# Fitting a nanobody to ribonuclease P protein component 4

A surface that mixes charge with hydrocarbon poses a difficult chemical problem. A binder must cover nonpolar groups without stranding the ions beside them, and a charge that complements one neighbour may repel the next. The site on ribonuclease P protein component 4 from Candidatus Methanoliparales is such a surface, with acidic and basic side chains on helices next to hydrophobic ones on strands.

Target sequence: MRREKILRRDMAKERIGILFKMAEKTFDESPKMSDHYIGIARKISMRYNVRFDKEQRRRICHRCYSFLVPGANCRVRIGGKHVTVSCLNCGGCMRYQYNTRRI

Starting nanobody: QVQLQESGGGLVQAGDSLRLSCAASGRTSSIKRMGWFRQAPGKEREFVAASGRVNLYIDSVKGRFTISRNNAKNTVYLQMNSLKPEDTAVYYCVARDRGYFLLLPFEEEPDYWGQGTQVTVSS

This is the structural model for those sequences.
């Protein structure tokens, strides 16, 4: 029982990773298909209670869940202590901490 | 692996222009993104610009600095116009060997760093 649950979660993480790679690969041909792959990944995440990692979360709009590609459907600004990503599909705005490397 | 060599730094006056170059050698076919960071005396390193699908700039240099890349030479350039004393820093060429759009300072670090070239802007 515990072992089967771990295996299902590991398989879910692998599927989610594949779906993000497919979303990246297909974006230039079909942004709608990229969004569809993200939709499937979100369903798998909810069904198996598996969270996206930080890199994956930054690739989707937190408001409309579009797959984000700078220069196509989002704008990135870097100023102050924050990086701001603006989704051009819905106007949603995501702010991330400006992480500087200590010397 | 990959080695990055900067050139073009120097001492200039406020309002002058300067062009930095960075040549990559070694396993350059793996490089996905190239860009520039800088470090002023007594301050932390900060992102300046990255070349890619679109070019990205820190807000303080937008409109003054232009990044460009010559893929055939594996070389990235930083054209710096209207230089200010605040631009005084060691400028580091940086590269990543993964296919991400970001060389940004939030949770992703450059894989490779050059040794740096000094830019000094006097008033």
């Amino acid at each position: 029982m515990r072992r089967e649950k771990i295996l299902r979660r590991d398989m879910a993480k692998e599927r989610i990773g594949i779906l993000f790679k497919m979303a990246e690969k297909t974006f230039d041909e079909s942004p709608k298909m990229s969004d569809h792959y993200i939709g499937i990944a979100r369903k798998i995440s909810m069904r198996y209670n598996v969270r996206f990692d930080k890199e994956q979360r930054r690739r989707i709009c937190h408001r409309c869940y579009s797959f984000l590609v700078p220069g196509a459907n989002c704008r990135v600004r870097i100023g102050g202590k924050h990086v701001t990503v603006s989704c051009l599909n819905c106007g949603g705005c995501m702010r991330y901490q400006y992480n500087t490397r200590r010397i | 692996q990959v080695q990055l060599q900067e050139s073009g730094g120097g001492l200039v006056q406020a309002g002058d222009s300067l062009r930095l170059s960075c040549a990559a050698s070694g396993r350059t076919s793996s490089i996905k993104r190239m860009g520039w960071f800088r470090q002023a005396p007594g301050k932390e390193r900060e992102f300046v610009a990255a070349s890619g699908r679109v070019n990205l700039y820190i807000d303080s240099v937008k409109g003054r600095f232009t990044i460009s890349r010559n893929n055939a030479k594996n070389t990235v350039y930083l054209q710096m116009n209207s230089l200010k004393p605040e631009d005084t820093a060691v400028y580091y060429c940086v590269a990543r060997d993964r296919g991400y759009f970001l060389l940004l300072p939030f949770e992703e670090e450059p894989d490779y760093w050059g040794q740096g070239t000094q830019v000094t802007v006097s008033s």

Residues are numbered sequentially along each chain, without an antibody numbering scheme. All structures and binding effects described here are inferred by computation, not observed in experiments.

In the starting model, the binder's CDR2 loop pairs Arg53 with target Asp28, while its Asp59 makes a backbone-to-backbone hydrogen bond with target Ile78. In CDR3, Phe106 lies against target Arg58, Val83 and Tyr96, and Glu107 forms salt bridges with target Lys54 and Arg58. Edits always refer to the binder, and each mutant is compared with the parent, meaning the best design so far.

## E108D

Shortening this CDR3 acid gives a predicted gain. Glu108 sits near a like charge, target Glu55, whereas Asp108 forms a salt bridge with target Arg58. Binder Glu109 also takes over from Glu107 in pairing with that arginine, and binder Arg98 pairs with target Glu55. Removing one methylene appears to trade repulsion for a better charge network. This mutant becomes the parent.

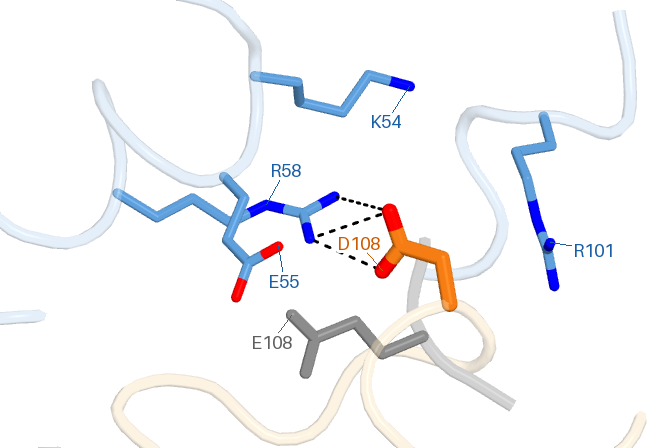
E108D near target Lys54, Glu55 and Arg58, with the old side chain in gray, the new one in orange and target residues in blue. Each close-up shows one of several predicted models, with close polar atoms joined by dashes; only those that persist from model to model count as bonds in the text.

## G99L

This CDR3 mutant is expected to be a weaker binder. Leucine, like glycine, only grazes target Glu24, but the nanobody shifts. Although binder Leu56 gains packing, Asp108 and Glu109 lose their bridges to target Arg58, and Asp108 ends up near target Glu55. The added bulk probably unsettles the charge network, and the edit is dropped.

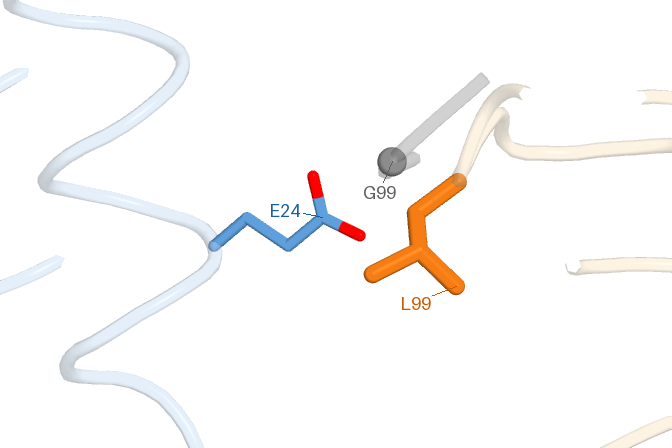
G99L beside target Glu24, with the parent overlaid on the mutant's pose.

## F106E

Predicted affinity is far lower, and the mutant cannot be docked with confidence. In the parent, the Phe106 ring covers target Arg58, Val83 and Tyr96. Glutamate might pair with the arginine, but a carboxylate is costly to remove from water and a poor partner for valine, which may explain the loss. Phe106 stays.

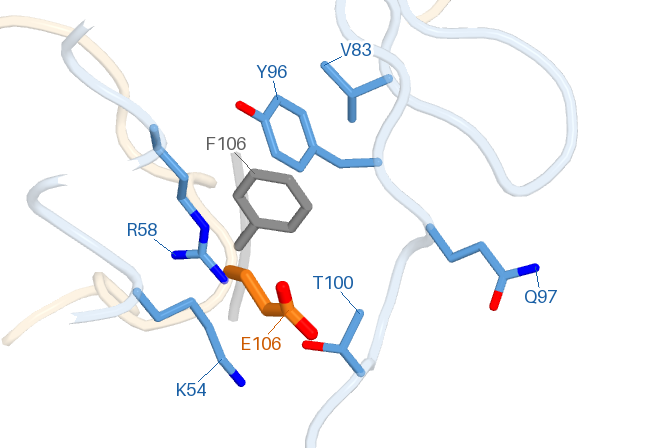
F106E placed on the parent's pose, among target Arg58, Val83 and Tyr96.

## L103R

This CDR3 edit is predicted to be severely damaging. Leu103 only brushes target Pro70 and Val76, yet the arginine mutant has no reliable binding mode. One plausible cause is the arrival of a long cation near target Arg58 and Arg59. A light contact need not mean a permissive position, and leucine is retained.

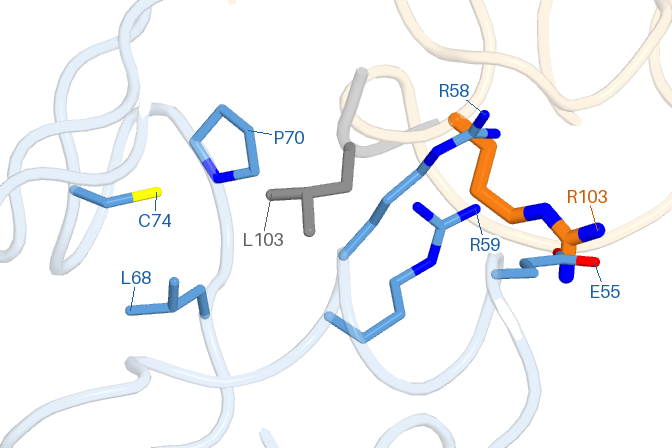
L103R overlaid on the parent's pose, near target Arg58, Arg59 and Pro70.

## I58Q

This CDR2 mutant scores above the parent. Isoleucine simply rests on target Ile78. Glutamine preserves that contact and adds hydrogen bonds to target Tyr98 and the backbone of target Gly80, while binder Phe106 extends its packing to the same tyrosine. An amide may suit this border between nonpolar and polar groups better than a pure hydrocarbon. The edit is carried forward.

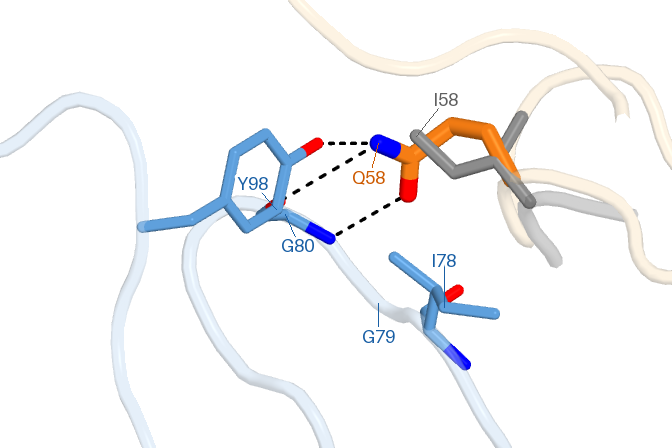
I58Q with target Ile78, Gly79, Gly80 and Tyr98.

## D59R/Y100H

Together these edits bring a large predicted loss. In CDR2, arginine keeps the backbone bond that Asp59 makes to target Ile78 but gives up packing on target Ile78 and Gly79. In CDR3, histidine barely reaches target Glu24 and Arg59, on which Tyr100 rests. Binder Glu109 also loses its salt bridge, and Asp108 nears target Glu55. Either edit could be responsible, and neither is kept.

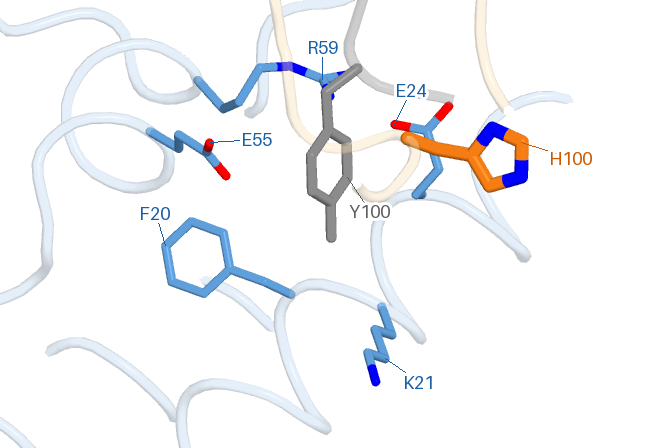
Y100H near target Phe20, Glu24 and Arg59.

## D59H/Y100Q

This mutant scores far below the parent. It yields no dependable complex, so its contacts cannot be interpreted. Both failures at these positions remove an acid near target Arg77 as well as an aromatic ring lying on the helices, leaving the two effects entangled. The parent stands.

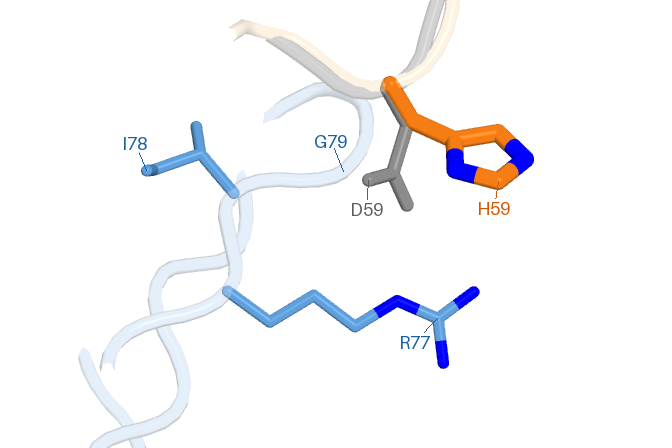
D59H set on the parent's pose, beside target Arg77, Ile78 and Gly79.

## Q58N

The shorter amide is predicted to be tolerated, with little change either way. Asn58 still touches target Ile78 but loses the hydrogen bonds to target Gly80 and Tyr98. Meanwhile CDR3 picks up contacts with target Phe20, Glu24 and Val76. Either these compensate, or glutamine's advantage over isoleucine owes little to those particular bonds. Gln58 remains.

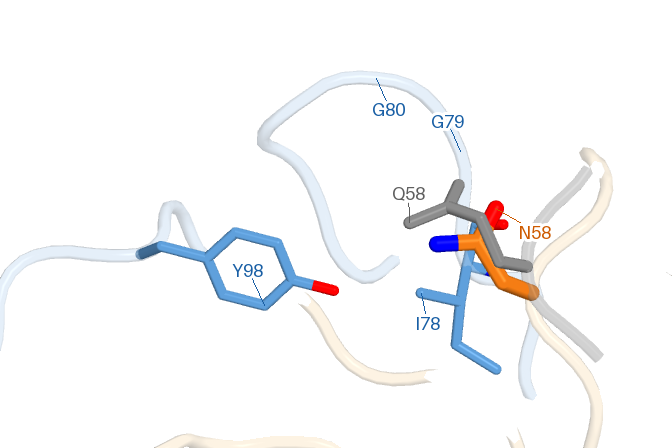
Q58N beside target Ile78, Gly80 and Tyr98.

## V54T/Q58S/F106D

Much weaker binding is expected, and no convincing pose emerges. The edits alter Val54, which rests on target Pro70 and Gly71, shorten the hydrogen-bonding Gln58, and remove the broadly packed Phe106 ring. F106D is the leading suspect, because an acid at that position is predicted to be ruinous on its own, but the other edits may contribute. All are discarded.

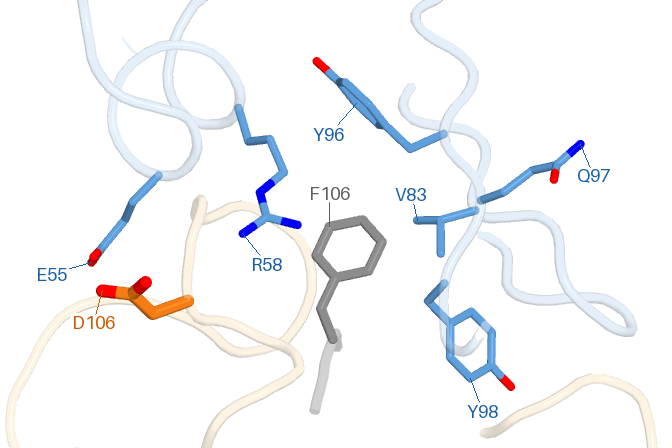
F106D superposed on the parent's pose, with target Arg58, Val83, Tyr96 and Tyr98.

## P105V/P110V

Predicted affinity is higher with these CDR3 edits. Val105 packs against target Ile78 and Val83 just as proline does, and position 110 has no persistent target contact before or after. Binder Tyr100 gains a backbone hydrogen bond to target Glu24, while Gln58 loses its bond to target Gly80. The contacts offer no clear explanation, though releasing proline's backbone constraint may let the loop settle differently. Both valines enter the parent.

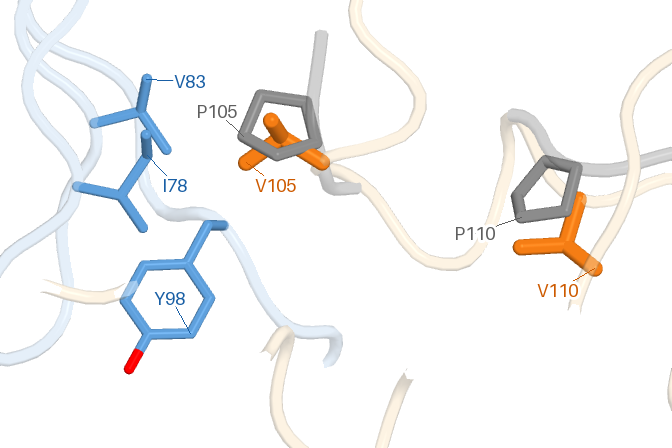
P105V and P110V, shown with target Ile78, Val83 and Tyr98.

## Y100K

Predicted affinity is essentially unchanged. Tyr100 now lies on target Phe20, Lys21 and Gln56. Lysine gives up those contacts, keeps the backbone bond to target Glu24, packs against that residue and forms a salt bridge with target Asp28. Aromatic packing and ion pairing seem to trade about evenly, so the parent keeps tyrosine.

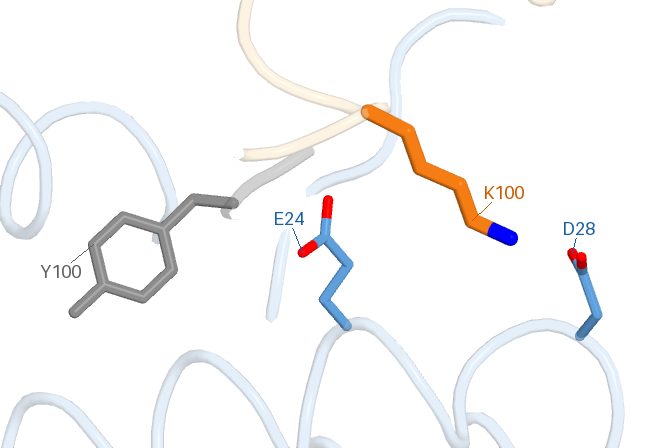
Y100K near target Glu24 and Asp28, with the parent overlaid on the mutant's pose.

## R96N/L102G/E107A

This combination is predicted to be advantageous. Asn96 gives up the salt bridge from Arg96 to target Glu55. Gly102 replaces leucine's packing on target Glu55 and Arg59 with a backbone hydrogen bond to that glutamate. Position 107 has no lasting contact as either residue.

Elsewhere, binder Lys32 in CDR1 pairs with target Glu24 and binder Phe101 reaches target Phe20, although binder Arg33 approaches the like-charged target Arg59 and Tyr100 loses its backbone bond. Smaller side chains may allow CDR3 to reseat itself, but no single edit can be credited. All three are adopted.

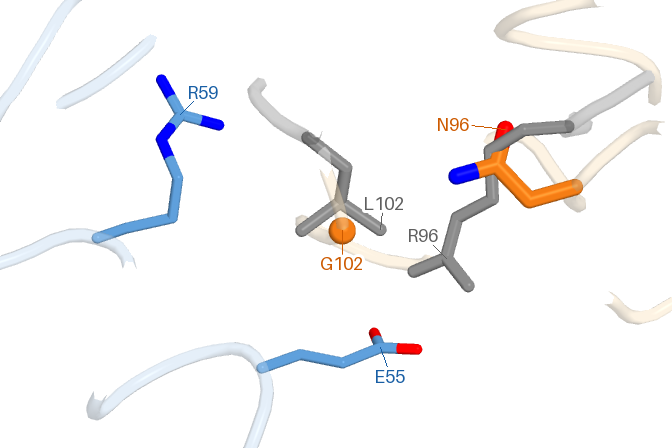
L102G and R96N with target Glu55 and Arg59.

## Y100K in the new parent

This time lysine yields a predicted gain. Position 100 now rests on target Glu55 as either tyrosine or lysine, so the packing does not explain the difference. A positive charge near that acid may help, although no salt bridge is modelled. An edit's value evidently depends on the loop around it. Lys100 is kept.

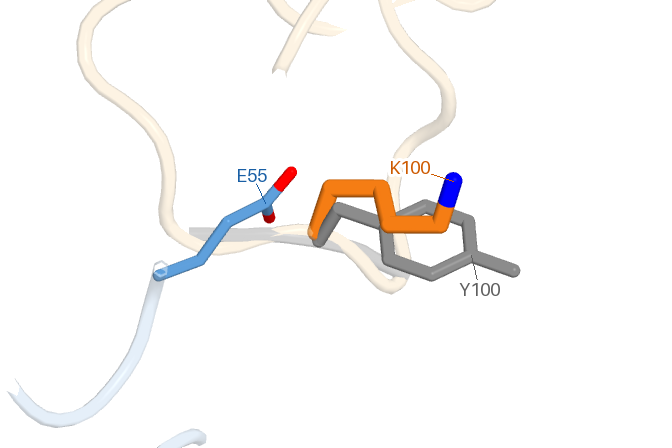
Y100K against target Glu55.

## F106L

The mutant scores about level with the parent. Leucine covers the same target residues as phenylalanine, namely Arg58, Val83, Tyr96 and Tyr98, and binder Asp108 adds packing on target Lys54. Set beside the acidic replacements, this suggests that the patch needs hydrophobic bulk more than aromaticity. With no predicted advantage to leucine, Phe106 stays.

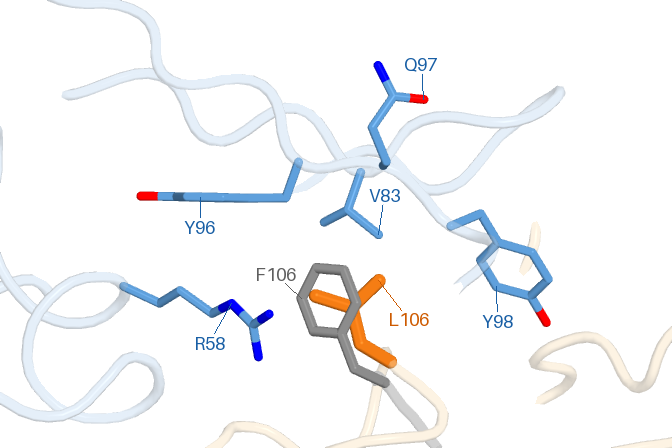
F106L among target Arg58, Val83, Tyr96 and Tyr98.

## R53F/F101W/D108T

These edits lower predicted affinity. Trp101 retains phenylalanine's contacts and spreads onto target Glu24 and Gln56. However, Phe53 keeps only the packing on target Val69, losing arginine's bridge to target Asp28, and Thr108 forfeits aspartate's bridges to target Lys54 and Arg58. The lost ion pairs plausibly outweigh the larger ring, though the effects are not separated. The parent is unchanged.

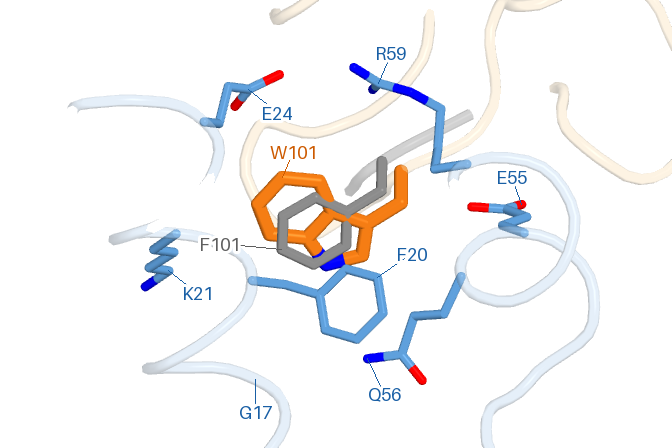
F101W with target Phe20, Lys21, Glu24, Glu55 and Gln56.

## V54T/Y57I/F101D

The predicted effect is close to neutral. Thr54 exchanges packing on target Pro70 for a hydrogen bond to its backbone, and binder position 57 only skims target Ile78 either way. Asp101 loses the ring's contacts with target Phe20 and Lys21 and approaches the like-charged target Asp53, but keeps the backbone bonds to target Glu55 and Arg59. Those bonds may matter more than the ring, or gains in CDR2 may mask a cost. The edits are not adopted.

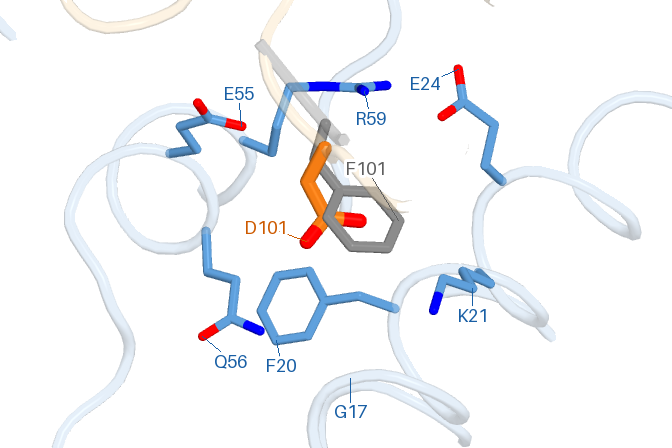
F101D near target Phe20, Lys21, Glu55 and Arg59.

## R53M/K100L

Predicted affinity falls sharply. Met53 still lies on target Val69 but cannot make arginine's salt bridge with target Asp28. Leu100 barely reaches target Glu55, on which lysine packs, and binder Phe106 loses contact with target Tyr98. Both edits remove a cation from beside a target acid, a likely cause that cannot be assigned to either alone. The parent is retained.

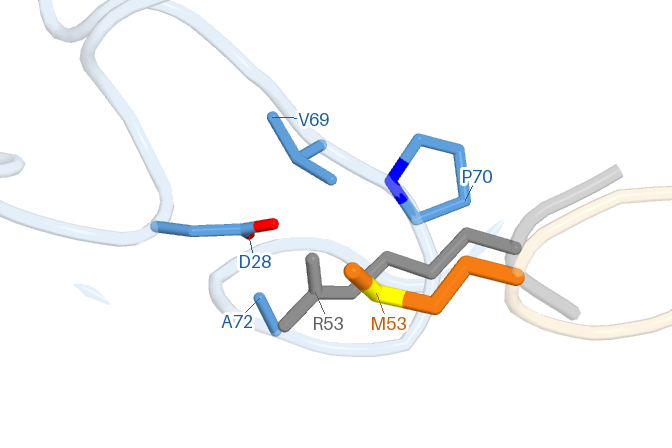
R53M beside target Asp28, Val69 and Pro70.

## The resulting design

The best design overall carries I58Q/R96N/Y100K/L102G/P105V/E107A/E108D/P110V. It is expected to be a much stronger binder than the starting nanobody, and its interface is modelled with confidence.

Final sequence: QVQLQESGGGLVQAGDSLRLSCAASGRTSSIKRMGWFRQAPGKEREFVAASGRVNLYQDSVKGRFTISRNNAKNTVYLQMNSLKPEDTAVYYCVANDRGKFGLLVFADEVDYWGQGTQVTVSS

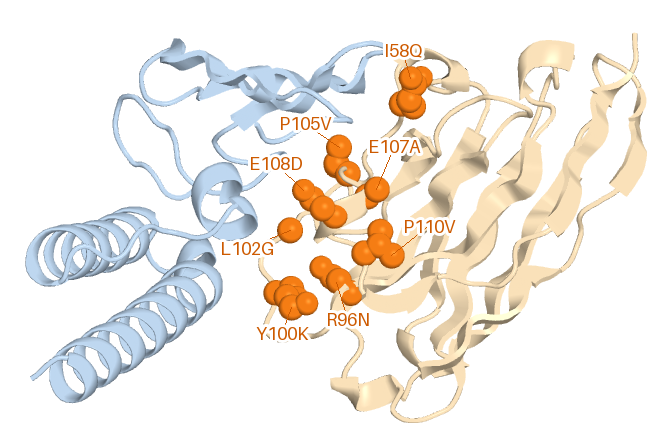
The final complex, with the target in pale blue, the binder in pale orange and side chains that differ from the start as orange spheres.

## What this target wants

On the strands, the predictions favor hydrophobic cover: phenylalanine or leucine at binder position 106 over target Val83, Tyr96, Tyr98 and the side chain of Arg58, with Val105 on target Ile78 and Val83. Binder Asp59 joins the backbone of target Ile78 and pairs with target Arg77, while an amide suits binder position 58.

On the helices, they favor charges matched locally. Binder Asp108 meets target Lys54 and Arg58, supported by Glu109. Binder Arg53 meets target Asp28, Lys32 meets target Glu24, and in the final loop Lys100 lies on target Glu55. The backbone of binder residues 101 and 102 also bonds to that glutamate, and Leu103 rests on target Arg59 and Pro70.

The predictions argue against an acid at binder position 106, arginine at 103 and leucine at 99. Replacing Arg53 or Asp59 also looks risky, although that evidence comes only from combined edits.